# Tuning a minibinder against a Microvirga DUF1844 protein

The target is a DUF1844 domain-containing protein from Microvirga, possibly just one domain of it. Its site is a helical surface mixing hydrophobic and charged side chains.

Target sequence: MTDSAALCANETSEELQGQPEPSGLPLTPQALIDVLIDIDLAYERKCKELSKSNLGATLQYHLLEKLRVQHSEQREPFAQRLIALQDELKAKGDS

Starting binder, 86 residues: MSKEEKFRKILEELYEEYPEESREYYDEFEENPDLKDEVIERLSNIHGDSLSYWLDELKAMNPELFAYYISRLVRKILEELEEEEA

Co-folded model of the target and the binder:
């Protein structure tokens, strides 16, 4: 039987399991929401400071658009994880 | 149509459906309507077209978690507004 080699690979997988989400994605829906809220507030704060700046209107608009894109990119992994957790919780509830 | 109208409706619905989560900031809105308008404007500024879609998805999938997100964000915005007035 080759199960001994599979067990070694399984132990390797368990060590890697400690790394599947090395970015520290939160485990609970509320924790994900709290992270998203922090991202949203930081984005608004940056936009407000940029709007108060003494930059020309064209440059302000360009930089605001850049912040909007960065905001969406920052949210994406947490927003997707939240949906995935919701799907997992729904599946568990069905069982 | 406007995002401000959408969030005004959302806040009213949360007050009716999730009063324990929304009561504190809604009472503050009743006492100071200018704060309510400012919070709604900030919610609208944060949530562009793609995020508005995400909000709709969240509400459909988990209304309680949607209520948590909005209520928590509103409280944080109010805290920031109070600090700015200092």
């Amino acid at each position: 039987m080759t199960d001994s080699a599979a067990l070694c690979a399984n132990e390797t997988s368990e060590e890697l399991q400690g790394q599947p989400e090395p970015s520290g994605l939160p485990l609970t829906p509320q924790a994900l929401i709290d992270v998203l809220i922090d991202i949203d507030l930081a984005y608004e704060r940056k936009c407000k400071e940029l709007s108060k700046s003494n930059l020309g209107a064209t440059l302000q608009y360009h930089l605001l658009e850049k912040l909007r894109v960065q905001h969406s990119e920052q949210r994406e992994p947490f927003a997707q994880r939240l949906i995935a957790l919701q799907d997992e919780l729904k599946a568990k509830g069905d069982s | 149509m406007s995002k401000e109208e959408k969030f005004r409706k959302i806040l009213e619905e949360l007050y009716e459906e999730y009063p324990e989560e929304s009561r504190e900031y809604y009472d503050e809105f009743e006492e100071n309507p200018d704060l309510k308008d400012e919070v709604i404007e900030r919610l609208s500024n944060i949530h562009g077209d793609s995020l508005s879609y995400w909000l709709d998805e969240l509400k459909a999938m988990n209304p309680e978690l949607f209520a948590y997100y909005i209520s928590r964000l509103v409280r944080k915005i109010l805290e920031e507004l109070e600090e700015e007035e200092a």

Every structure here, and every gain, loss or tie, is a computational estimate rather than a measurement. Each candidate mutates the template, meaning the best binder so far, and is compared with it. Mutated residues are always the binder's, and the residues they touch are the target's.

## 1. L51Y and E80H

Leu51, in helix 4, packs against target Arg75. Glu80, in helix 5, forms a salt bridge with Arg45 but sits near the like-charged Glu44. Computed binding is essentially unchanged, so the template stays. Tyr51 packs against and hydrogen-bonds to His71, while His80 touches Leu41 and hydrogen-bonds to Arg45, apparently an even trade.

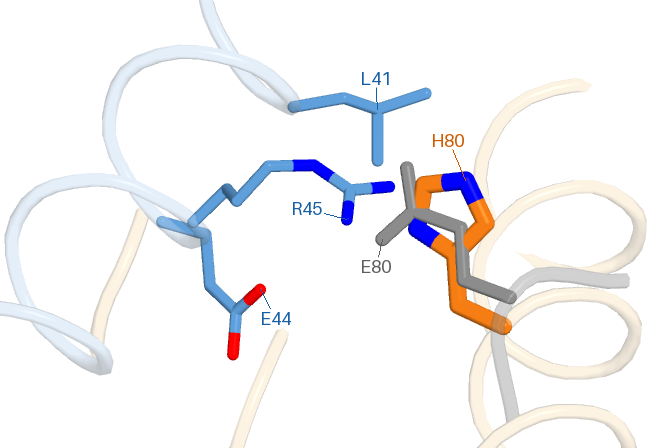
E80H near Leu41, Glu44 and Arg45, with the old side chain gray, the new one orange and target residues blue. Here and below, any dashes link polar atoms that lie close in one sampled model; the text goes by what most predictions agree on, which may be fewer bonds.

## 2. L51V and Y69N

Leu51 rests on Arg75, while Tyr69 of helix 5 covers target Ile33 and Ile37 and hydrogen-bonds to Asp40. This pair is expected to reduce affinity and is dropped. Val51 retains Arg75 and adds His71. Asn69 keeps Ile33 and bonds to Gln30 but reaches neither Ile37 nor Asp40, making the missing ring the likelier cause.

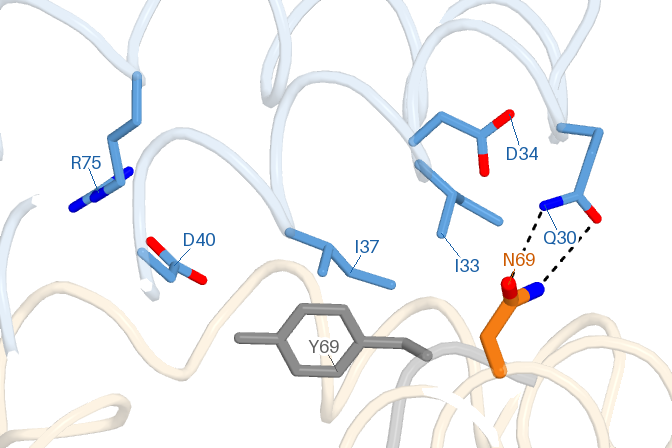
Y69N with target Gln30, Ile33, Ile37 and Asp40.

## 3. K76L and E80R

In helix 5, Lys76 lies against target Leu41, and Glu80 sits by Glu44 and Arg45. The modelled interaction gets stronger, and this becomes the template. Leu76 gives Leu41 a fully nonpolar partner. Arg80 forms a salt bridge with Glu44 and hydrogen-bonds to the Leu41 backbone, though it lies near the positive Arg45. Either mutation could be responsible.

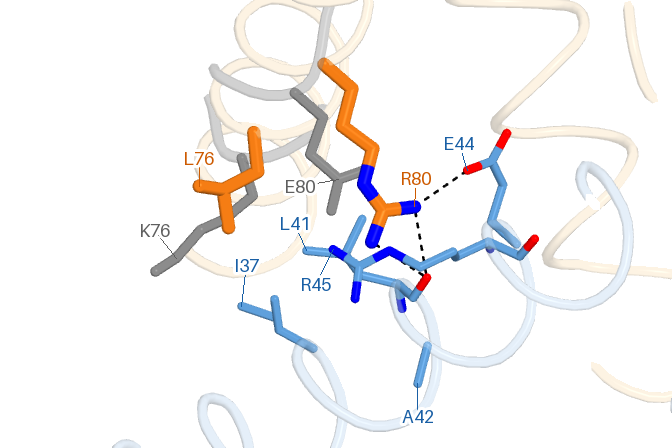
E80R and K76L beside target Leu41, Glu44 and Arg45.

## 4. R80E and L81I

Arg80 engages Leu41, Glu44 and Arg45; its neighbor Leu81 has no steady target contact. Predicted affinity holds level, and the template is kept. Glu80 regains its Arg45 salt bridge, and Ile81 stays off the interface. Since the reversal costs so little, K76L probably supplied much of the previous gain.

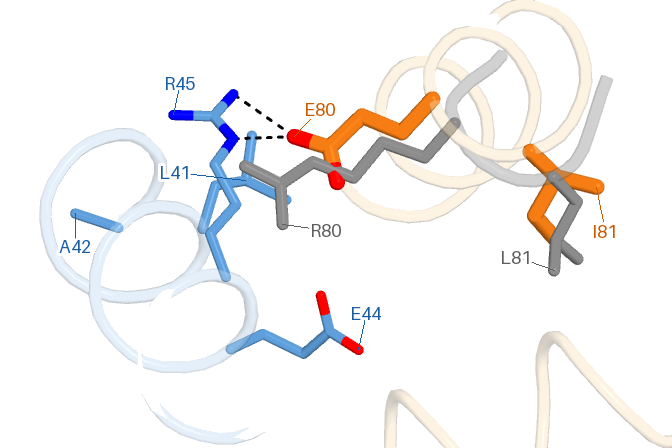
R80E and L81I with target Leu41, Glu44 and Arg45.

## 5. L51E and A60S

Both are in helix 4, where Leu51 contacts Arg75 and Ala60 has no regular partner. The candidate ties with the template in computed binding and is set aside. Glu51 forms a salt bridge with Arg75, which may only repay the lost packing and the cost of shedding water. Ser60 adds no contact.

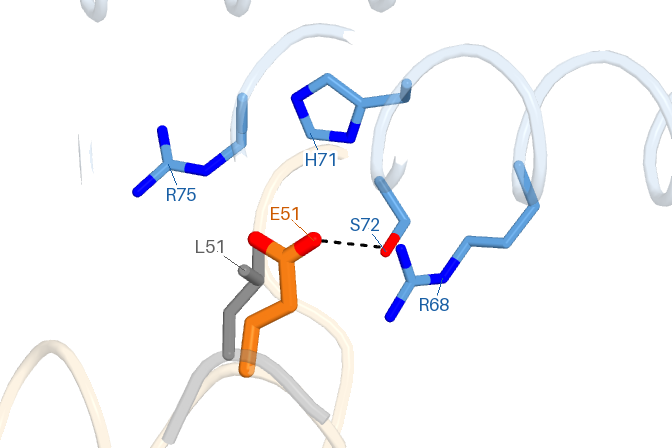
L51E near target His71, Ser72 and Arg75.

## 6. L65E and E84P

Leu65, early in helix 5, packs against target Pro29, Gln30, Ile33 and Leu82, while Glu84 grazes Lys48. The modelled interaction hardly shifts, and the template stands. Glu65 keeps Pro29 and Ile33, and Pro84 has no partner. A restored salt bridge from binder Arg72 to target Asp34 may offset the lost packing.

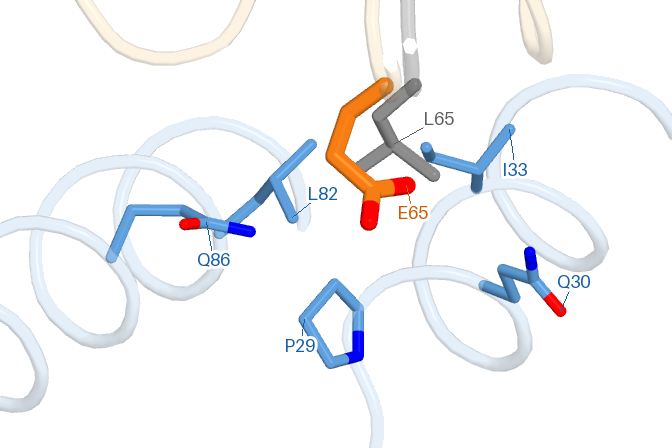
L65E with target Pro29, Gln30, Ile33 and Leu82.

## 7. A60R and L73R

Ala60 is clear of the target, whereas Leu73 in helix 5 packs against Leu41. The result is a poorer predicted binder and is discarded. Arg60 merely brushes Lys90. Arg73 trades Leu41 for Ile37 and a salt bridge with Glu44, while binder Arg42 loses its bridge to Glu44 and binder Tyr69 its bond to Asp40. The added charge seems to displace existing interactions.

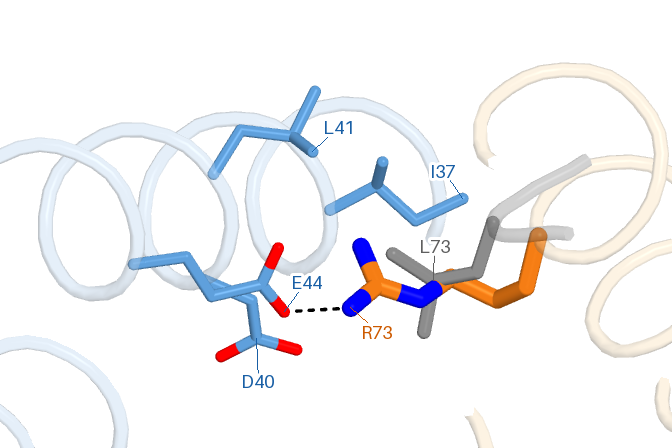
L73R among target Ile37, Asp40, Leu41 and Glu44.

## 8. W54I and Y69N

Trp54 of helix 4 spans target Ile33, Leu36, Arg75, Ala79 and Ile83; Tyr69 meets Ile33, Ile37 and Asp40. Computed binding goes down sharply, so neither mutation is kept. No reliable bound arrangement emerges. Y69N was less damaging alongside L51V, which suggests that losing the broad tryptophan ring adds considerable harm.

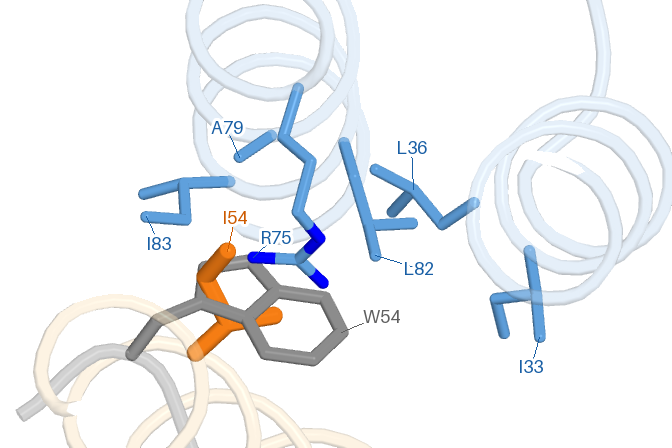
W54I with target Ile33, Leu36, Arg75, Ala79 and Ile83.

## 9. I46H and H47K

Ile46, in helix 3, packs against target Asp40 and Glu44, and the loop residue His47 just reaches Asp40. These mutations are expected to reduce affinity greatly and are rejected. His46 only skims Tyr43 and Glu44, Lys47 finds no partner, and binder Arg80 loses its bridge to target Glu44. Lost close packing is a plausible cause, though the two effects cannot be separated.

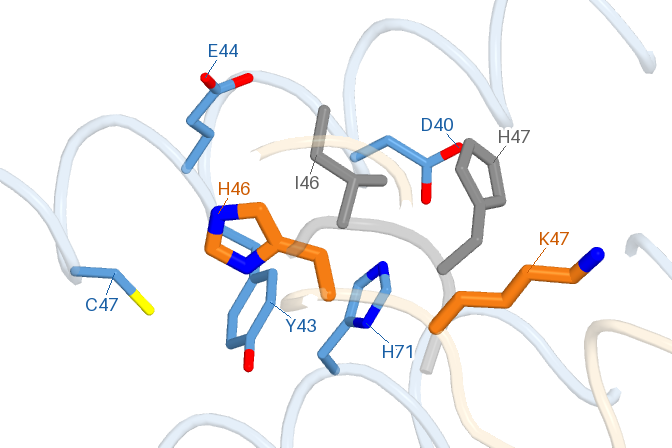
I46H and H47K near target Asp40, Tyr43 and Glu44.

## 10. M61R and Y69K

Met61 of helix 4 touches target Ile83, Gln86 and Asp87, and Tyr69 covers Ile33 and Ile37. The modelled interaction gets much weaker, leaving the template in place. The placement is too uncertain to read contacts from. Lysine probably makes a poor substitute for a ring against isoleucines, but Arg61 may share the blame.

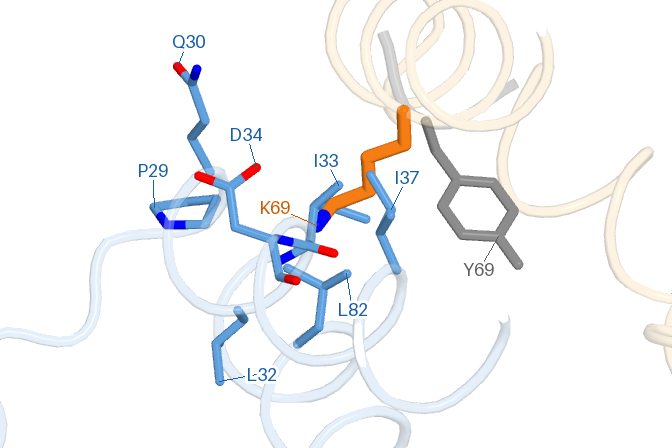
Y69K, laid onto the template's pose, near target Gln30, Ile33 and Ile37.

## 11. K59A and M61I

In helix 4, Lys59 has no lasting target contact, while Met61 meets Ile83, Gln86 and Asp87. Predicted affinity is about the same, and the template carries on. Ala59 touches nothing and Ile61 keeps only Gln86, so methionine's longer reach appears dispensable.

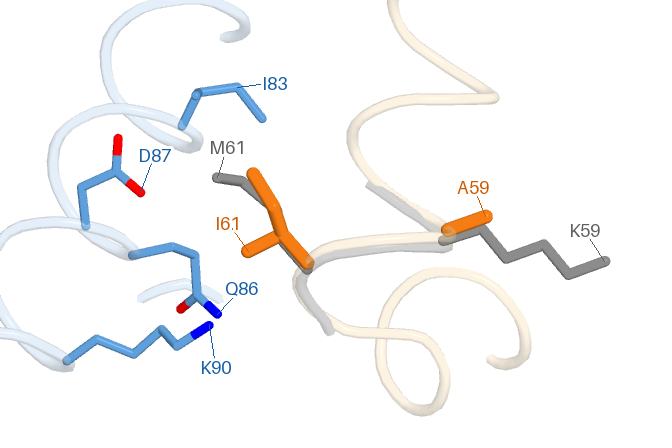
M61I and K59A with target Ile83, Gln86 and Asp87.

## 12. L65W and I77L

Leu65 sits against Pro29, Gln30, Ile33 and Leu82; further along helix 5, Ile77 scarcely reaches Leu41. Computed binding goes up, and both mutations enter the template. Trp65 gives up Gln30 but extends to Gln86 and Leu89, and Leu77 settles against Leu41. Binder Trp54 loses some packing, yet wider hydrophobic coverage from either mutation, or both, likely outweighs that.

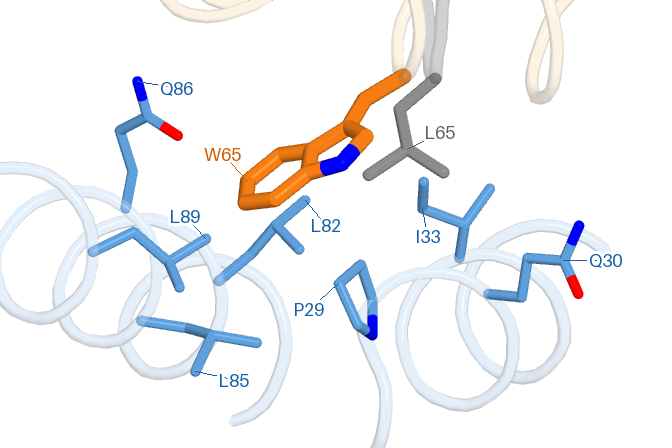
L65W with target Pro29, Ile33, Leu82, Gln86 and Leu89.

## 13. W65M and Y69Q

Trp65 stretches from target Pro29 to Leu89, and Tyr69 links Ile33, Ile37 and Asp40. This is a far poorer predicted binder and is not adopted. The model cannot dock it convincingly. Position 65 has tolerated leucine and glutamate, whereas every candidate lacking Tyr69 has fallen back, so Y69Q is the main suspect.

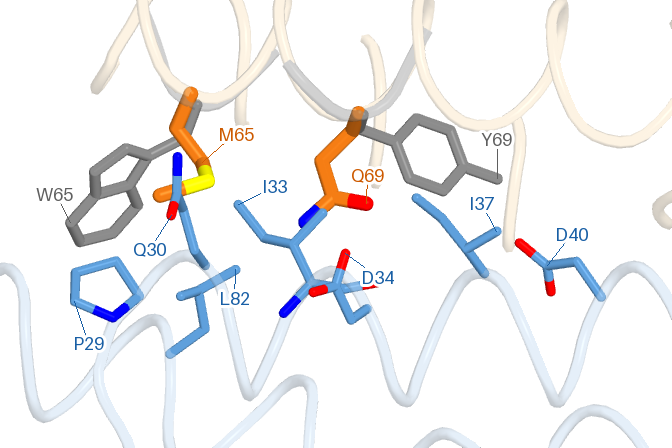
W65M and Y69Q, laid onto the template's pose, near target Pro29, Ile33, Ile37 and Asp40.

## 14. M1P and Y15K

Neither the N-terminal Met1 nor Tyr15 in helix 1 has a steady target contact. No real change in affinity is expected, and the template remains. The replacements also lie off the interface, which probably explains the tie.

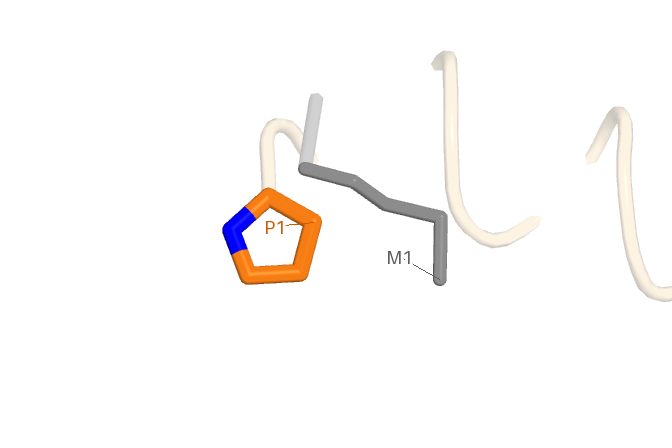
M1P, with no target residue close enough to draw.

## 15. L51Q and E85A

Leu51 leans on Arg75, and Glu85 at the end of helix 5 has no target partner. The pair is expected to enhance affinity and becomes the template. Gln51 packs against His71 and Arg75 and hydrogen-bonds to Ser72, so its length and neutral amide seem to suit this polar patch. Ala85 makes no contact, though removing a charge could help indirectly.

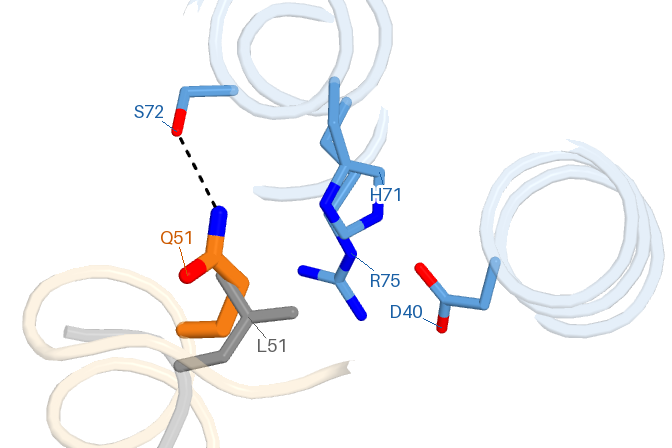
L51Q beside target His71, Ser72 and Arg75.

## 16. Y18F and F66A

Tyr18 in a loop and Phe66 in helix 5 both lack steady target contacts. Computed binding goes down, so the template is retained. Neither replacement touches the target, but binder Gln51 loses its bond to target Ser72, and binder Tyr68 its packing on Asp34. Direct contacts don't explain this; Phe66 may support the binder's own fold.

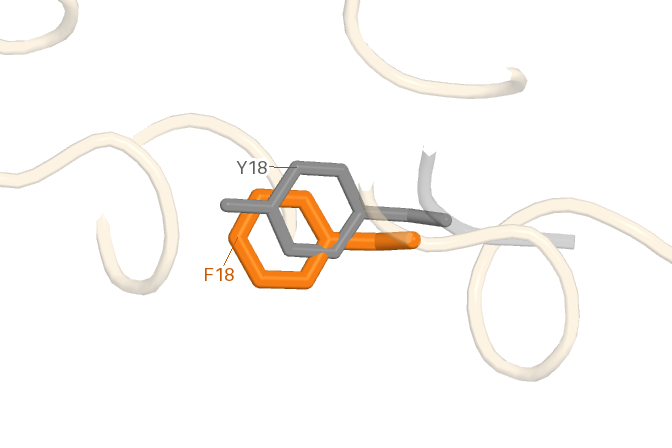
Y18F, with no target residue near enough to show.

## 17. N45R and Q51D

Asn45 of helix 3 lightly touches target Tyr43, and Gln51 engages His71, Ser72 and Arg75. The modelled interaction gets weaker, and the candidate is dropped. Arg45 only grazes Tyr43 and Cys47, while Asp51 loses its hold on the target. Glutamate did reach Arg75, so aspartate is probably too short.

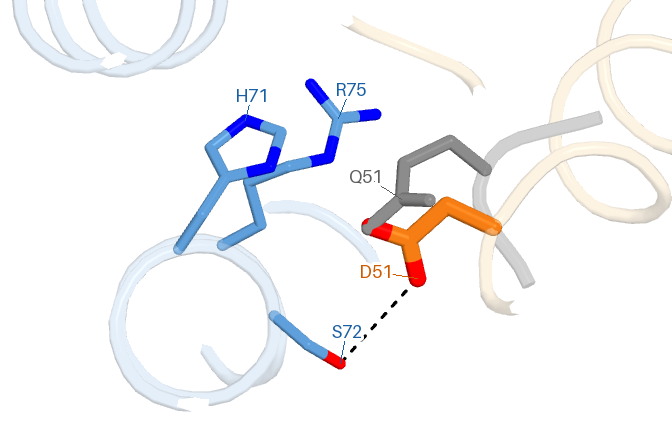
Q51D near target His71, Ser72 and Arg75.

## 18. L14V and D49E

Leu14 in helix 1 and Asp49 in helix 4 make no consistent target contact. Predicted binding stays level, and so the template is unchanged. Both mutations are conservative and remain outside the interface.

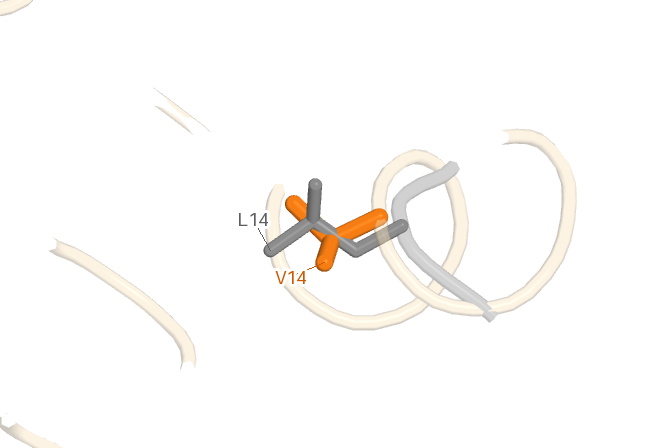
L14V, with no target residue within drawing range.

## What this target wants

The best design is candidate 15, carrying L51Q, L65W, K76L, I77L, E80R and E85A. It is a far better predicted binder than the start, with a confidently modelled interface.

Final sequence: MSKEEKFRKILEELYEEYPEESREYYDEFEENPDLKDEVIERLSNIHGDSQSYWLDELKAMNPEWFAYYISRLVRLLLERLEEEAA

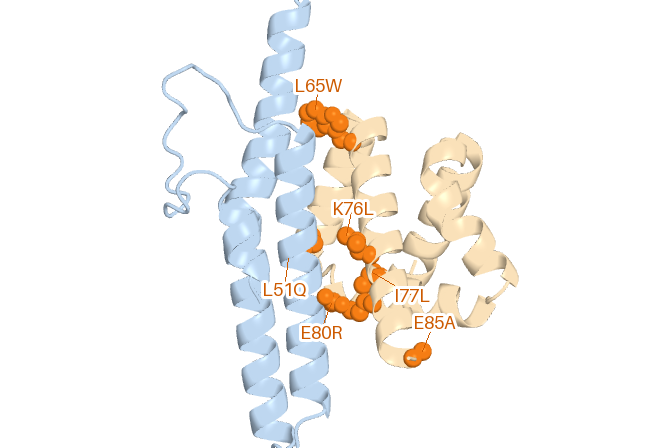
The final complex, with the target pale blue, the binder pale orange and side chains that differ from the start as orange spheres.

The predictions favor aromatic rings over the target's hydrophobic surface. Binder Tyr69 has the strongest case, covering Ile33 and Ile37 while hydrogen-bonding to Asp40 and Arg75, although it was never mutated alone. Binder Trp54 fits against Leu36, Arg75, Ala79 and Ile83, and binder Trp65 extends coverage to Leu89.

They also favor leucines at binder positions 73, 76 and 77 around target Leu41, isoleucine at 46 against Asp40 and Glu44, and glutamine at 51 to reach His71, Ser72 and Arg75. Positions 61 and 80 look more forgiving.

The changes to avoid, on these predictions, are stripping the rings from binder positions 54 and 69, putting a short side chain at 51, trading Leu73 for a charge, and disturbing Ile46 and His47 together. Even residues without target contacts, such as binder Phe66, deserve caution, and a new salt bridge alone is no promise of better computed binding.